The site on this N-acetyltransferase from Actinomycetes posed a mixed chemical problem. Aspartate and glutamate side chains lay among aromatic rings, arginines and exposed loop backbone, so a binder had to cover nonpolar surface while still giving the charged and polar groups partners. All structures and binding outcomes described here came from computational prediction, and none was measured experimentally.

Target sequence: MIADVSEVTLRPVDDGNRAAVVALDVTPAQQNYVAGVADSIDDALRYPEAMPWYRAIYAGDDPVGFVMISDNIPPGDQTLLGPYFLWRLLVDARHQGRGHGRAALNLVLNYLRTRPGCTELLTSVVPGEISSPLGFYLHLGFQDTGRYFDGERVLRLPLNG

Starting design, an 89-residue minibinder: SEEERLLREVVRMLREMYGGNNNYPARRLRRLFRFLRKARRRGDYASIRLLKKKIIDLLEKIKESVESRPDPDEELVEIIDELIEEVEE

In silico complex, binder last:
């Protein structure tokens, strides 16, 4: 039930691990709809208004993935989807199918329970794409809200659900 | 319009370059232009000025991102510059 999951941790990306984390490689199917780690870190530096927060996912001492969210986007800017939004959840192709994404997401939810007014984590998907992350997010427990934000279907993962 | 055509092209190229799902700059750009169109229809000049500034700032950041890549897409840079000019008009 909890074997490999108990060894998953989230670590900052720093000078000591940046190259290894940036080198993580998703499956070809994910490459069509998810930006890589280097692009994600560039997004975090370039778009501070989206309140980026990111970590490397480790299994033991091995980097196996990357997660990035928007953390507490201030109210008032209707052009941003938040306040808590999942940007990226990447698991290296060589480590997929071992529960690392779910374990990392659970650690993110624990962090979010400490954040102001957080009741849910949002994400979104482009509808109608042949290669879509929808099934992946539903498998992780996200629920379809039935709403759209600029043509993207909004999904939610409640903290208290 | 030429503005709408350029916006669609920039969004398409960004999605091809950076991934089609959860493409933050593409999504925000579309949203900002939607709000700009609404502000123009109602004559809200304060909002128009603010939204144009936000759009131009975002386009400049997108251009910097494209130019920083190992093999920069010169065509996308040119289209971004054209869109900035259209917005400024």
């Amino acid at each position: 039930m909890i074997a490999d999951v108990s060894e998953v941790t989230l670590r900052p990306v720093d000078d000591g691990n940046r190259a290894a984390v940036v080198a993580l490689d998703v499956t070809p199917a994910q490459q069509n709809y998810v930006a890589g780690v280097a692009d994600s870190i560039d997004d975090a530096l370039r778009y501070p208004e989206a309140m980026p927060w990111y970590r490397a996912i480790y299994a033991g001492d091995d980097p196996v993935g990357f997660v990035m969210i928007s953390d507490n986007i201030p109210p008032g800017d209707q052009t941003l989807l938040g306040p808590y939004f999942l940007w990226r959840l990447l698991v290296d192709a060589r480590h997929q199918g071992r529960g690392h994404g779910r374990a990392a997401l659970n650690l993110v939810l624990n962090y979010l329970r400490t954040r102001p007014g957080c009741t849910e984590l949002l994400t979104s998907v482009v509808p109608g794409e042949i290669s879509s992350p929808l099934g992946f997010y539903l498998h992780l427990g996200f629920q379809d809200t039935g709403r759209y934000f600029d043509g993207e279907r909004v999904l939610r993962l409640p903290l208290n659900g | 319009s030429e503005e709408e055509r350029l916006l669609r092209e920039v969004v398409r190229m960004l999605r091809e370059m950076y991934g089609g799902n959860n493409n933050y700059p593409a999504r925000r750009l579309r949203r900002l232009f939607r709000f700009l169109r609404k502000a123009r229809r109602r004559g809200d000049y304060a909002s128009i000025r603010l939204l144009k500034k936000k759009i131009i700032d975002l386009l400049e950041k997108i251009k910097e991102s494209v130019e920083s890549r190992p093999d920069p897409d010169e065509e996308l840079v040119e289209i971004i510059d054209e869109l900035i000019e259209e917005v400024e008009e």

Each round mutated the baseline, meaning the best binder up to that point.

Round 1 introduced p.Gly20Leu into the loop between the binder's first and second helices, and predicted affinity was about unchanged. Glycine had only grazed the target, whereas leucine lay against target Tyr33 and formed a main-chain hydrogen bond with target Asn32. The salt bridge from binder Arg31 to target Asp150 gave way to one from binder Arg30. The mutation was not kept.

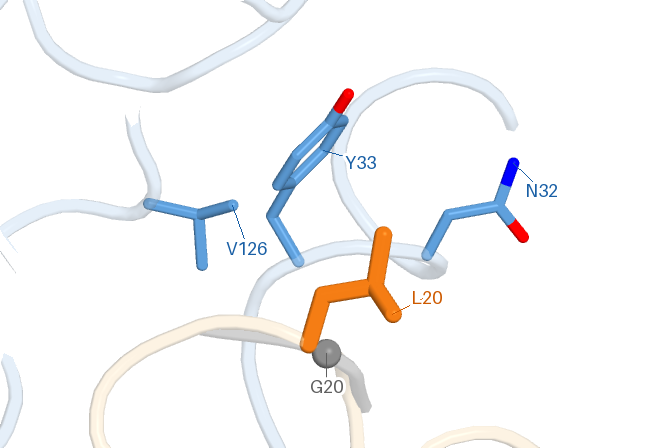
The p.Gly20Leu site, with the old residue in gray, the new one in orange, and target Asn32, Tyr33 and Val126 in blue. Here and below, any dashes link polar atoms that lie close in one sampled model; the text counts only contacts that most of the models share.

In round 2, p.Ile62Leu in the third helix was predicted to be harmful and was discarded. Both isomers merely brushed target Tyr47. Binder Arg27 lost a hydrogen bond to target Ser124, but the contacts at the mutated position did not explain the result.

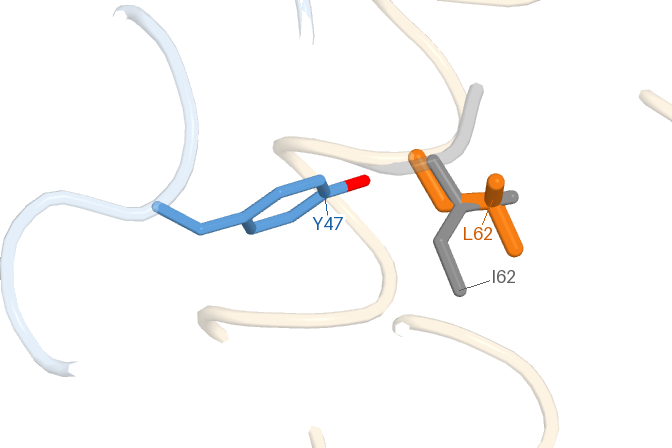
Mutation p.Ile62Leu beside target Tyr47.

Round 3 tested the loop mutation p.Asn21Gln, and predicted affinity was higher. Asparagine had rested on target Tyr33 and Pro133 and hydrogen-bonded to the backbone of target Val126. Glutamine instead lay against target Ala35 and Arg88 and bonded to the Ala35 backbone, suggesting that the extra methylene let the amide reach a different partner. Target Val126 was now engaged by binder Arg15 and the main chain of binder Gly20. This design became the baseline.

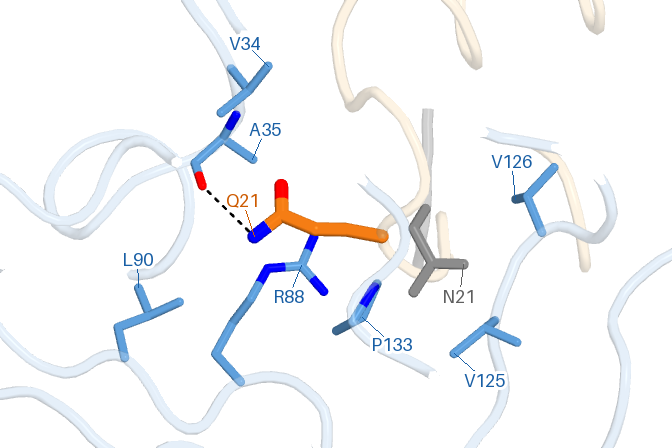
Mutation p.Asn21Gln among target Val34, Ala35, Arg88, Val126 and Pro133.

Round 4 applied p.Gly20Leu to the new baseline and lowered predicted affinity. The main-chain hydrogen bond at this position moved from target Val126 to Asn32, and leucine contacted target Tyr33 and Glu129. Binder Gln21 lost its hold on target Ala35, which may explain why a previously harmless mutation now carried a cost. Glycine was retained.

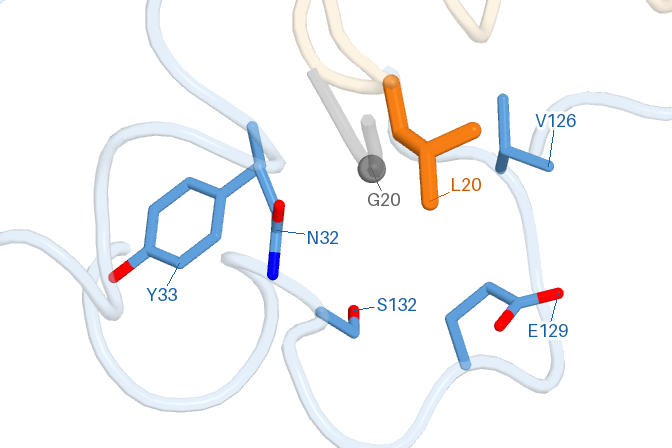
Mutation p.Gly20Leu with target Asn32, Tyr33, Val126 and Glu129.

Round 5 combined p.Arg31Lys in the second helix with p.Ile62Leu, and predicted affinity was much lower. Arginine had formed a salt bridge with target Asp150, bonded to the backbone of target Gln78 and lain against target Thr79 and Phe149. Lysine stayed nearby but lost the salt bridge, the hydrogen bond and the Phe149 contact, while Leu62 again only skimmed target Tyr47. The loss could not be assigned to either mutation alone, and both were dropped.

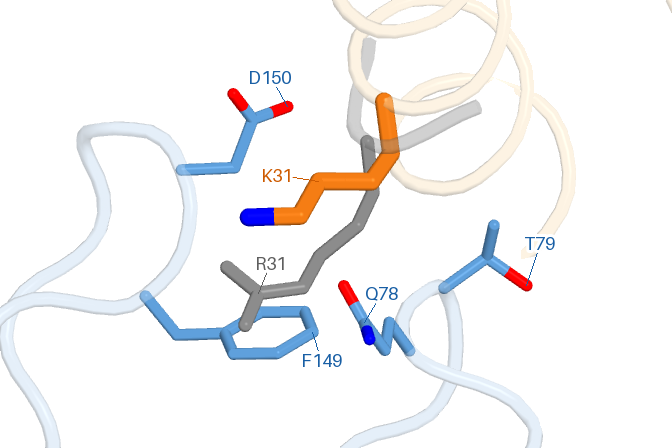
Mutation p.Arg31Lys facing target Gln78, Thr79, Phe149 and Asp150.

The loop mutation p.Asn22Asp, in round 6, was predicted to be very harmful. Asparagine had nestled against target Phe85 and hydrogen-bonded to target Arg88 and the backbones of Trp87 and Ser124. Aspartate gave up these contacts, touching target Val126 and sitting near the like charge of target Glu152. Repulsion and the missing amide donor were plausible causes, and the baseline stood.

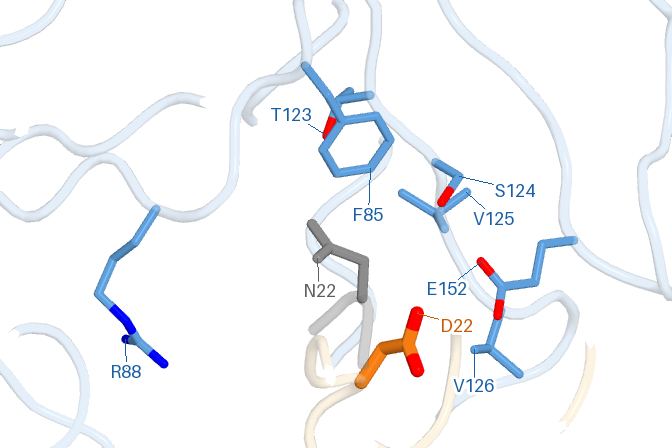
Mutation p.Asn22Asp with target Phe85, Arg88, Ser124, Val126 and Glu152.

In round 7, p.Arg31Pro sharply lowered predicted affinity. Proline still touched target Thr79, Phe149 and Asp150, but lacked arginine's salt bridge and its hydrogen bond to target Gln78. Having no backbone NH, it may also have strained the helix. It was not carried forward.

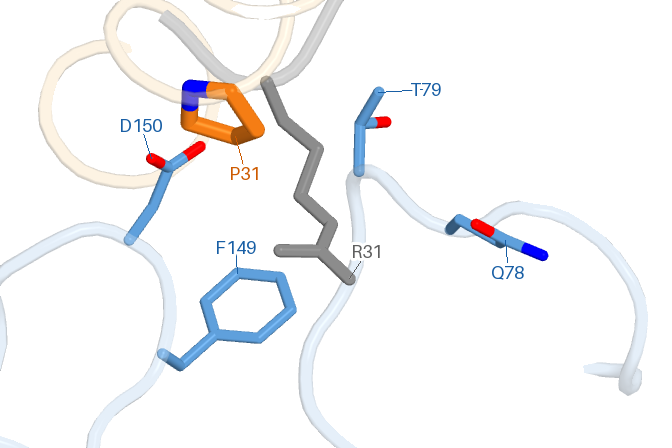
Mutation p.Arg31Pro beside target Gln78, Thr79, Phe149 and Asp150.

Round 8 paired p.Leu32Met in the second helix with p.Lys61Arg in the third, and the pair was predicted to be helpful. Methionine lay on target Thr79, as leucine had. Arginine preserved lysine's salt bridge to target Glu49, its contact with target Tyr47 and its hydrogen bond to the backbone of target Arg46. Elsewhere, binder Tyr18 gained contacts with target Asp43 and Arg88, while the binder loop lost some hydrogen bonds. The unchanged partners of the mutated residues left the gain unexplained, and neither mutation could be credited alone. Both entered the baseline.

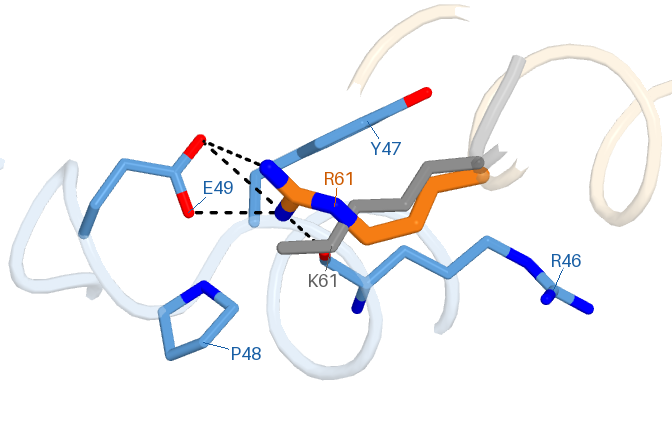
Mutation p.Lys61Arg with target Arg46, Tyr47, Pro48 and Glu49.

Round 9 placed p.Ile62Tyr and p.Ser65Asp in the third helix, and predicted affinity was much lower. Serine had hydrogen-bonded to target Asp42 and leaned on target Arg46, while isoleucine had scarcely reached target Tyr47. The mutant could not be placed reliably on the target, so its contacts were unknown. An acid beside Asp42 or the bulk of tyrosine might have been responsible, and neither mutation was kept.

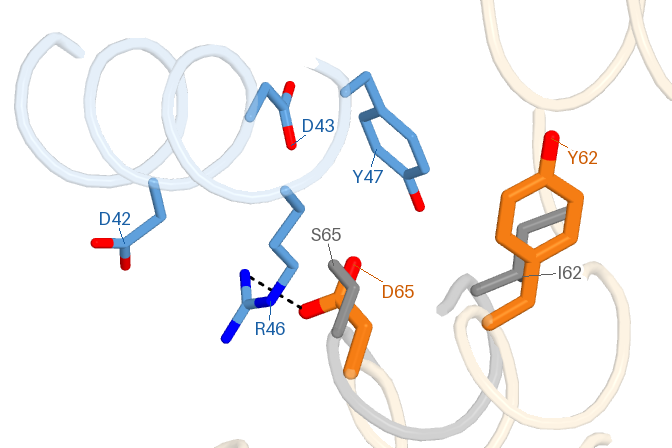
Mutations p.Ser65Asp and p.Ile62Tyr with target Asp42, Asp43, Arg46 and Tyr47.

In round 10, p.Arg31Tyr was predicted to be strongly harmful and was rejected. Tyrosine lay against target Gln78 and Thr79, but lost arginine's hydrogen bond and its contacts with target Phe149 and Asp150. A new salt bridge from binder Arg30 to Asp150 evidently did not compensate.

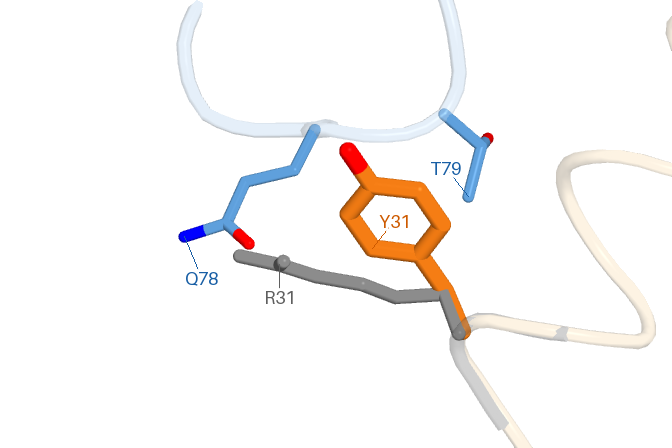
Mutation p.Arg31Tyr near target Gln78 and Thr79, with the old binder laid onto the new pose.

Round 11 tried p.His at the same position, written p.Arg31His, and predicted affinity again fell steeply. Histidine retained the hydrogen bond to target Gln78 and the contacts with target Thr79, Phe149 and Asp150, but a main-chain hydrogen bond replaced the salt bridge. Because histidine is shorter and mostly neutral, this suggested a need for arginine's reach and charge together. Arginine stayed.

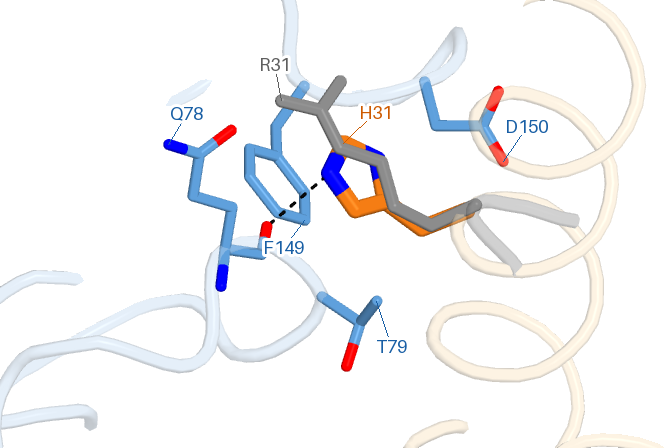
Mutation p.Arg31His among target Gln78, Thr79, Phe149 and Asp150.

In round 12, p.Gln21Lys was predicted to be harmless, but brought no gain and was not adopted. Glutamine in this baseline touched target Val34, Ala35 and Arg88, whereas lysine kept only Ala35. New contacts with target Val34 from binder Met17, Tyr18 and Arg69 may have offset the losses.

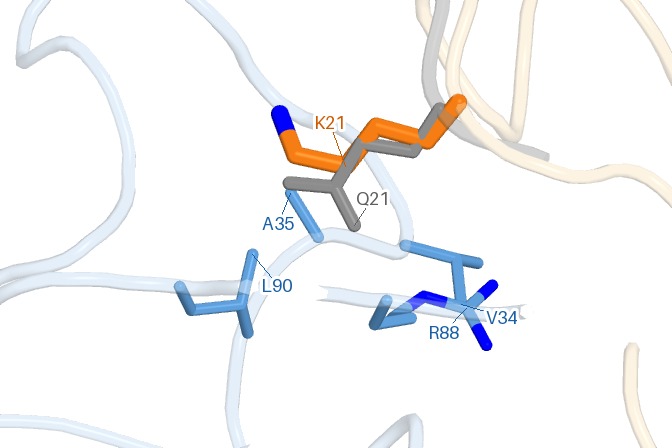
Mutation p.Gln21Lys with target Val34, Ala35, Arg88 and Leu90.

Round 13 repeated p.Asn22Asp on the current baseline, and predicted affinity was far lower. Aspartate abandoned asparagine's contacts with target Phe85, Trp87 and Arg88 and only grazed target Val126. Binder Arg31 also lost its salt bridge to target Asp150. The mutation was rejected, and the result reinforced the inference that this spot suited a neutral amide better than a carboxylate.

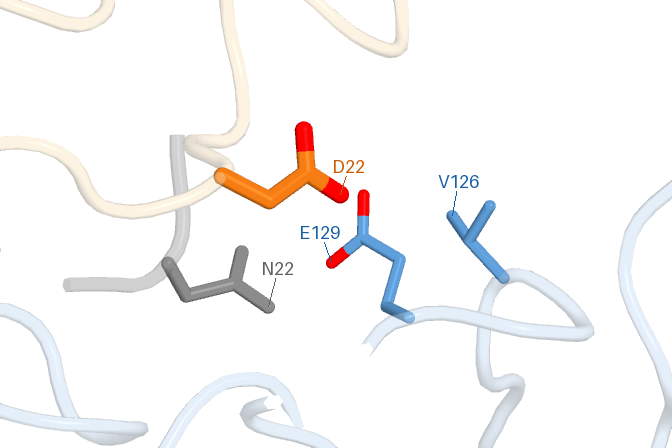
Mutation p.Asn22Asp near target Val126 and Glu129, with the old binder superimposed on the new pose.

Round 14 made p.Tyr24Phe in the second helix, which lowered predicted affinity. The ring remained against target Tyr47, Ala50, Leu80 and Trp87, but the hydrogen bond and contact with target Glu49 disappeared. The hydroxyl therefore seemed useful, although binder Tyr18 also lost a hydrogen bond to target Asp43. Tyrosine was retained.

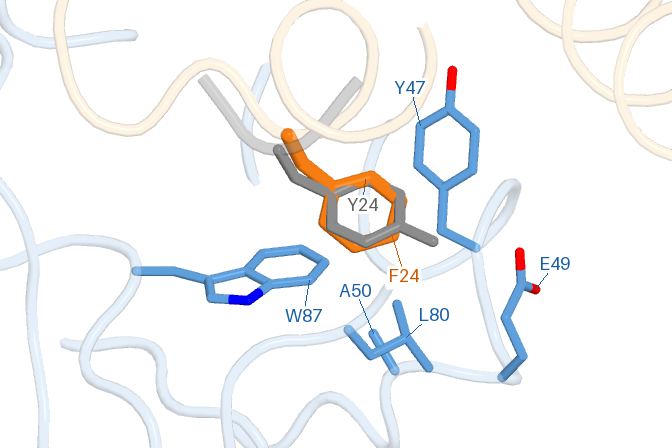
Mutation p.Tyr24Phe among target Tyr47, Glu49, Ala50, Leu80 and Trp87.

In round 15, p.Gln21Thr together with p.Glu64Ser left predicted affinity about level. Threonine kept the contacts with target Ala35 and Arg88, though not Val34. In the third helix, serine replaced glutamate's salt bridge to target Arg46 with a hydrogen bond. The smaller side chains apparently preserved enough of the original interactions, but the baseline was not replaced.

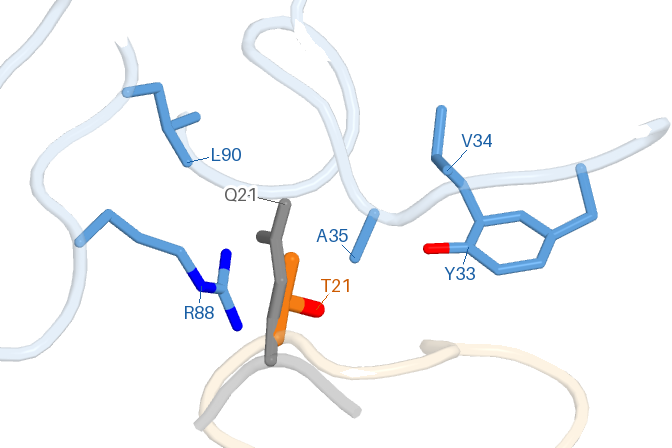
Mutation p.Gln21Thr with target Tyr33, Val34, Ala35, Arg88 and Leu90.

Round 16 combined p.Arg15Lys in the first helix with p.Leu58Tyr in the third, and the pair was predicted to be very harmful. Arginine had rested on target Val126, whereas lysine found no stable partner. Tyrosine contacted target Tyr47 as leucine had, and binder Tyr18 and Gln21 both came away from target Ala35. Either the lost arginine contact or the larger ring could have shifted the binder, and both mutations were discarded.

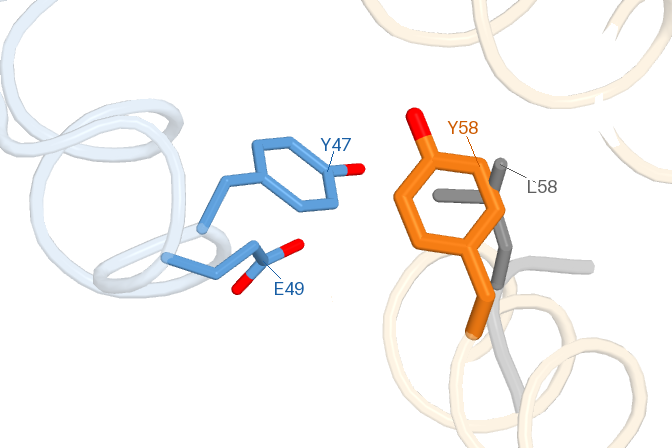
Mutation p.Leu58Tyr beside target Tyr47 and Glu49.

The best design was the baseline from round 8, carrying p.Asn21Gln, p.Leu32Met and p.Lys61Arg. Its predicted affinity was much higher than that of the starting design, and its interface was modelled with confidence.

Final sequence: SEEERLLREVVRMLREMYGGQNNYPARRLRRMFRFLRKARRRGDYASIRLLKKKIIDLLERIKESVESRPDPDEELVEIIDELIEEVEE

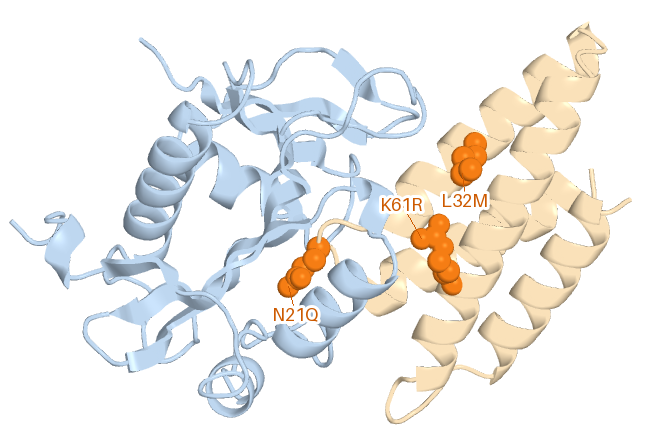
The whole final complex, with the target in pale blue, the binder in pale orange and the side chains changed by p.Asn21Gln, p.Leu32Met and p.Lys61Arg as orange spheres.

Overall, the predictions favored a binder that met the target's acids with arginines. Binder Arg27 paired with target Glu152, Arg28 with target Glu49 and Asp77, Arg31 and Arg34 with target Asp150, and Arg61, favored together with Met32, with target Glu49. Binder position 31 appeared to need arginine's combination of charge, length and hydrogen bonding. Position 24 was best served by a ring with a hydroxyl for target Glu49, and position 22 by a neutral amide beside target Phe85 and Trp87. Position 21 was more permissive, since glutamine, lysine and threonine (the last tested with Ser64) all reached target Ala35 and fared similarly.

The predictions disfavored aspartate at binder position 22, phenylalanine at 24, proline, tyrosine or histidine at 31, leucine at 62, and leucine at 20 once Gln21 was present. The binder pairs Lys31 with Leu62, Tyr62 with Asp65, and Lys15 with Tyr58 were also ones to avoid. Even conservative mutations could lower predicted affinity here, particularly those that cost binder Asn22, Tyr24 or Arg31 their polar contacts.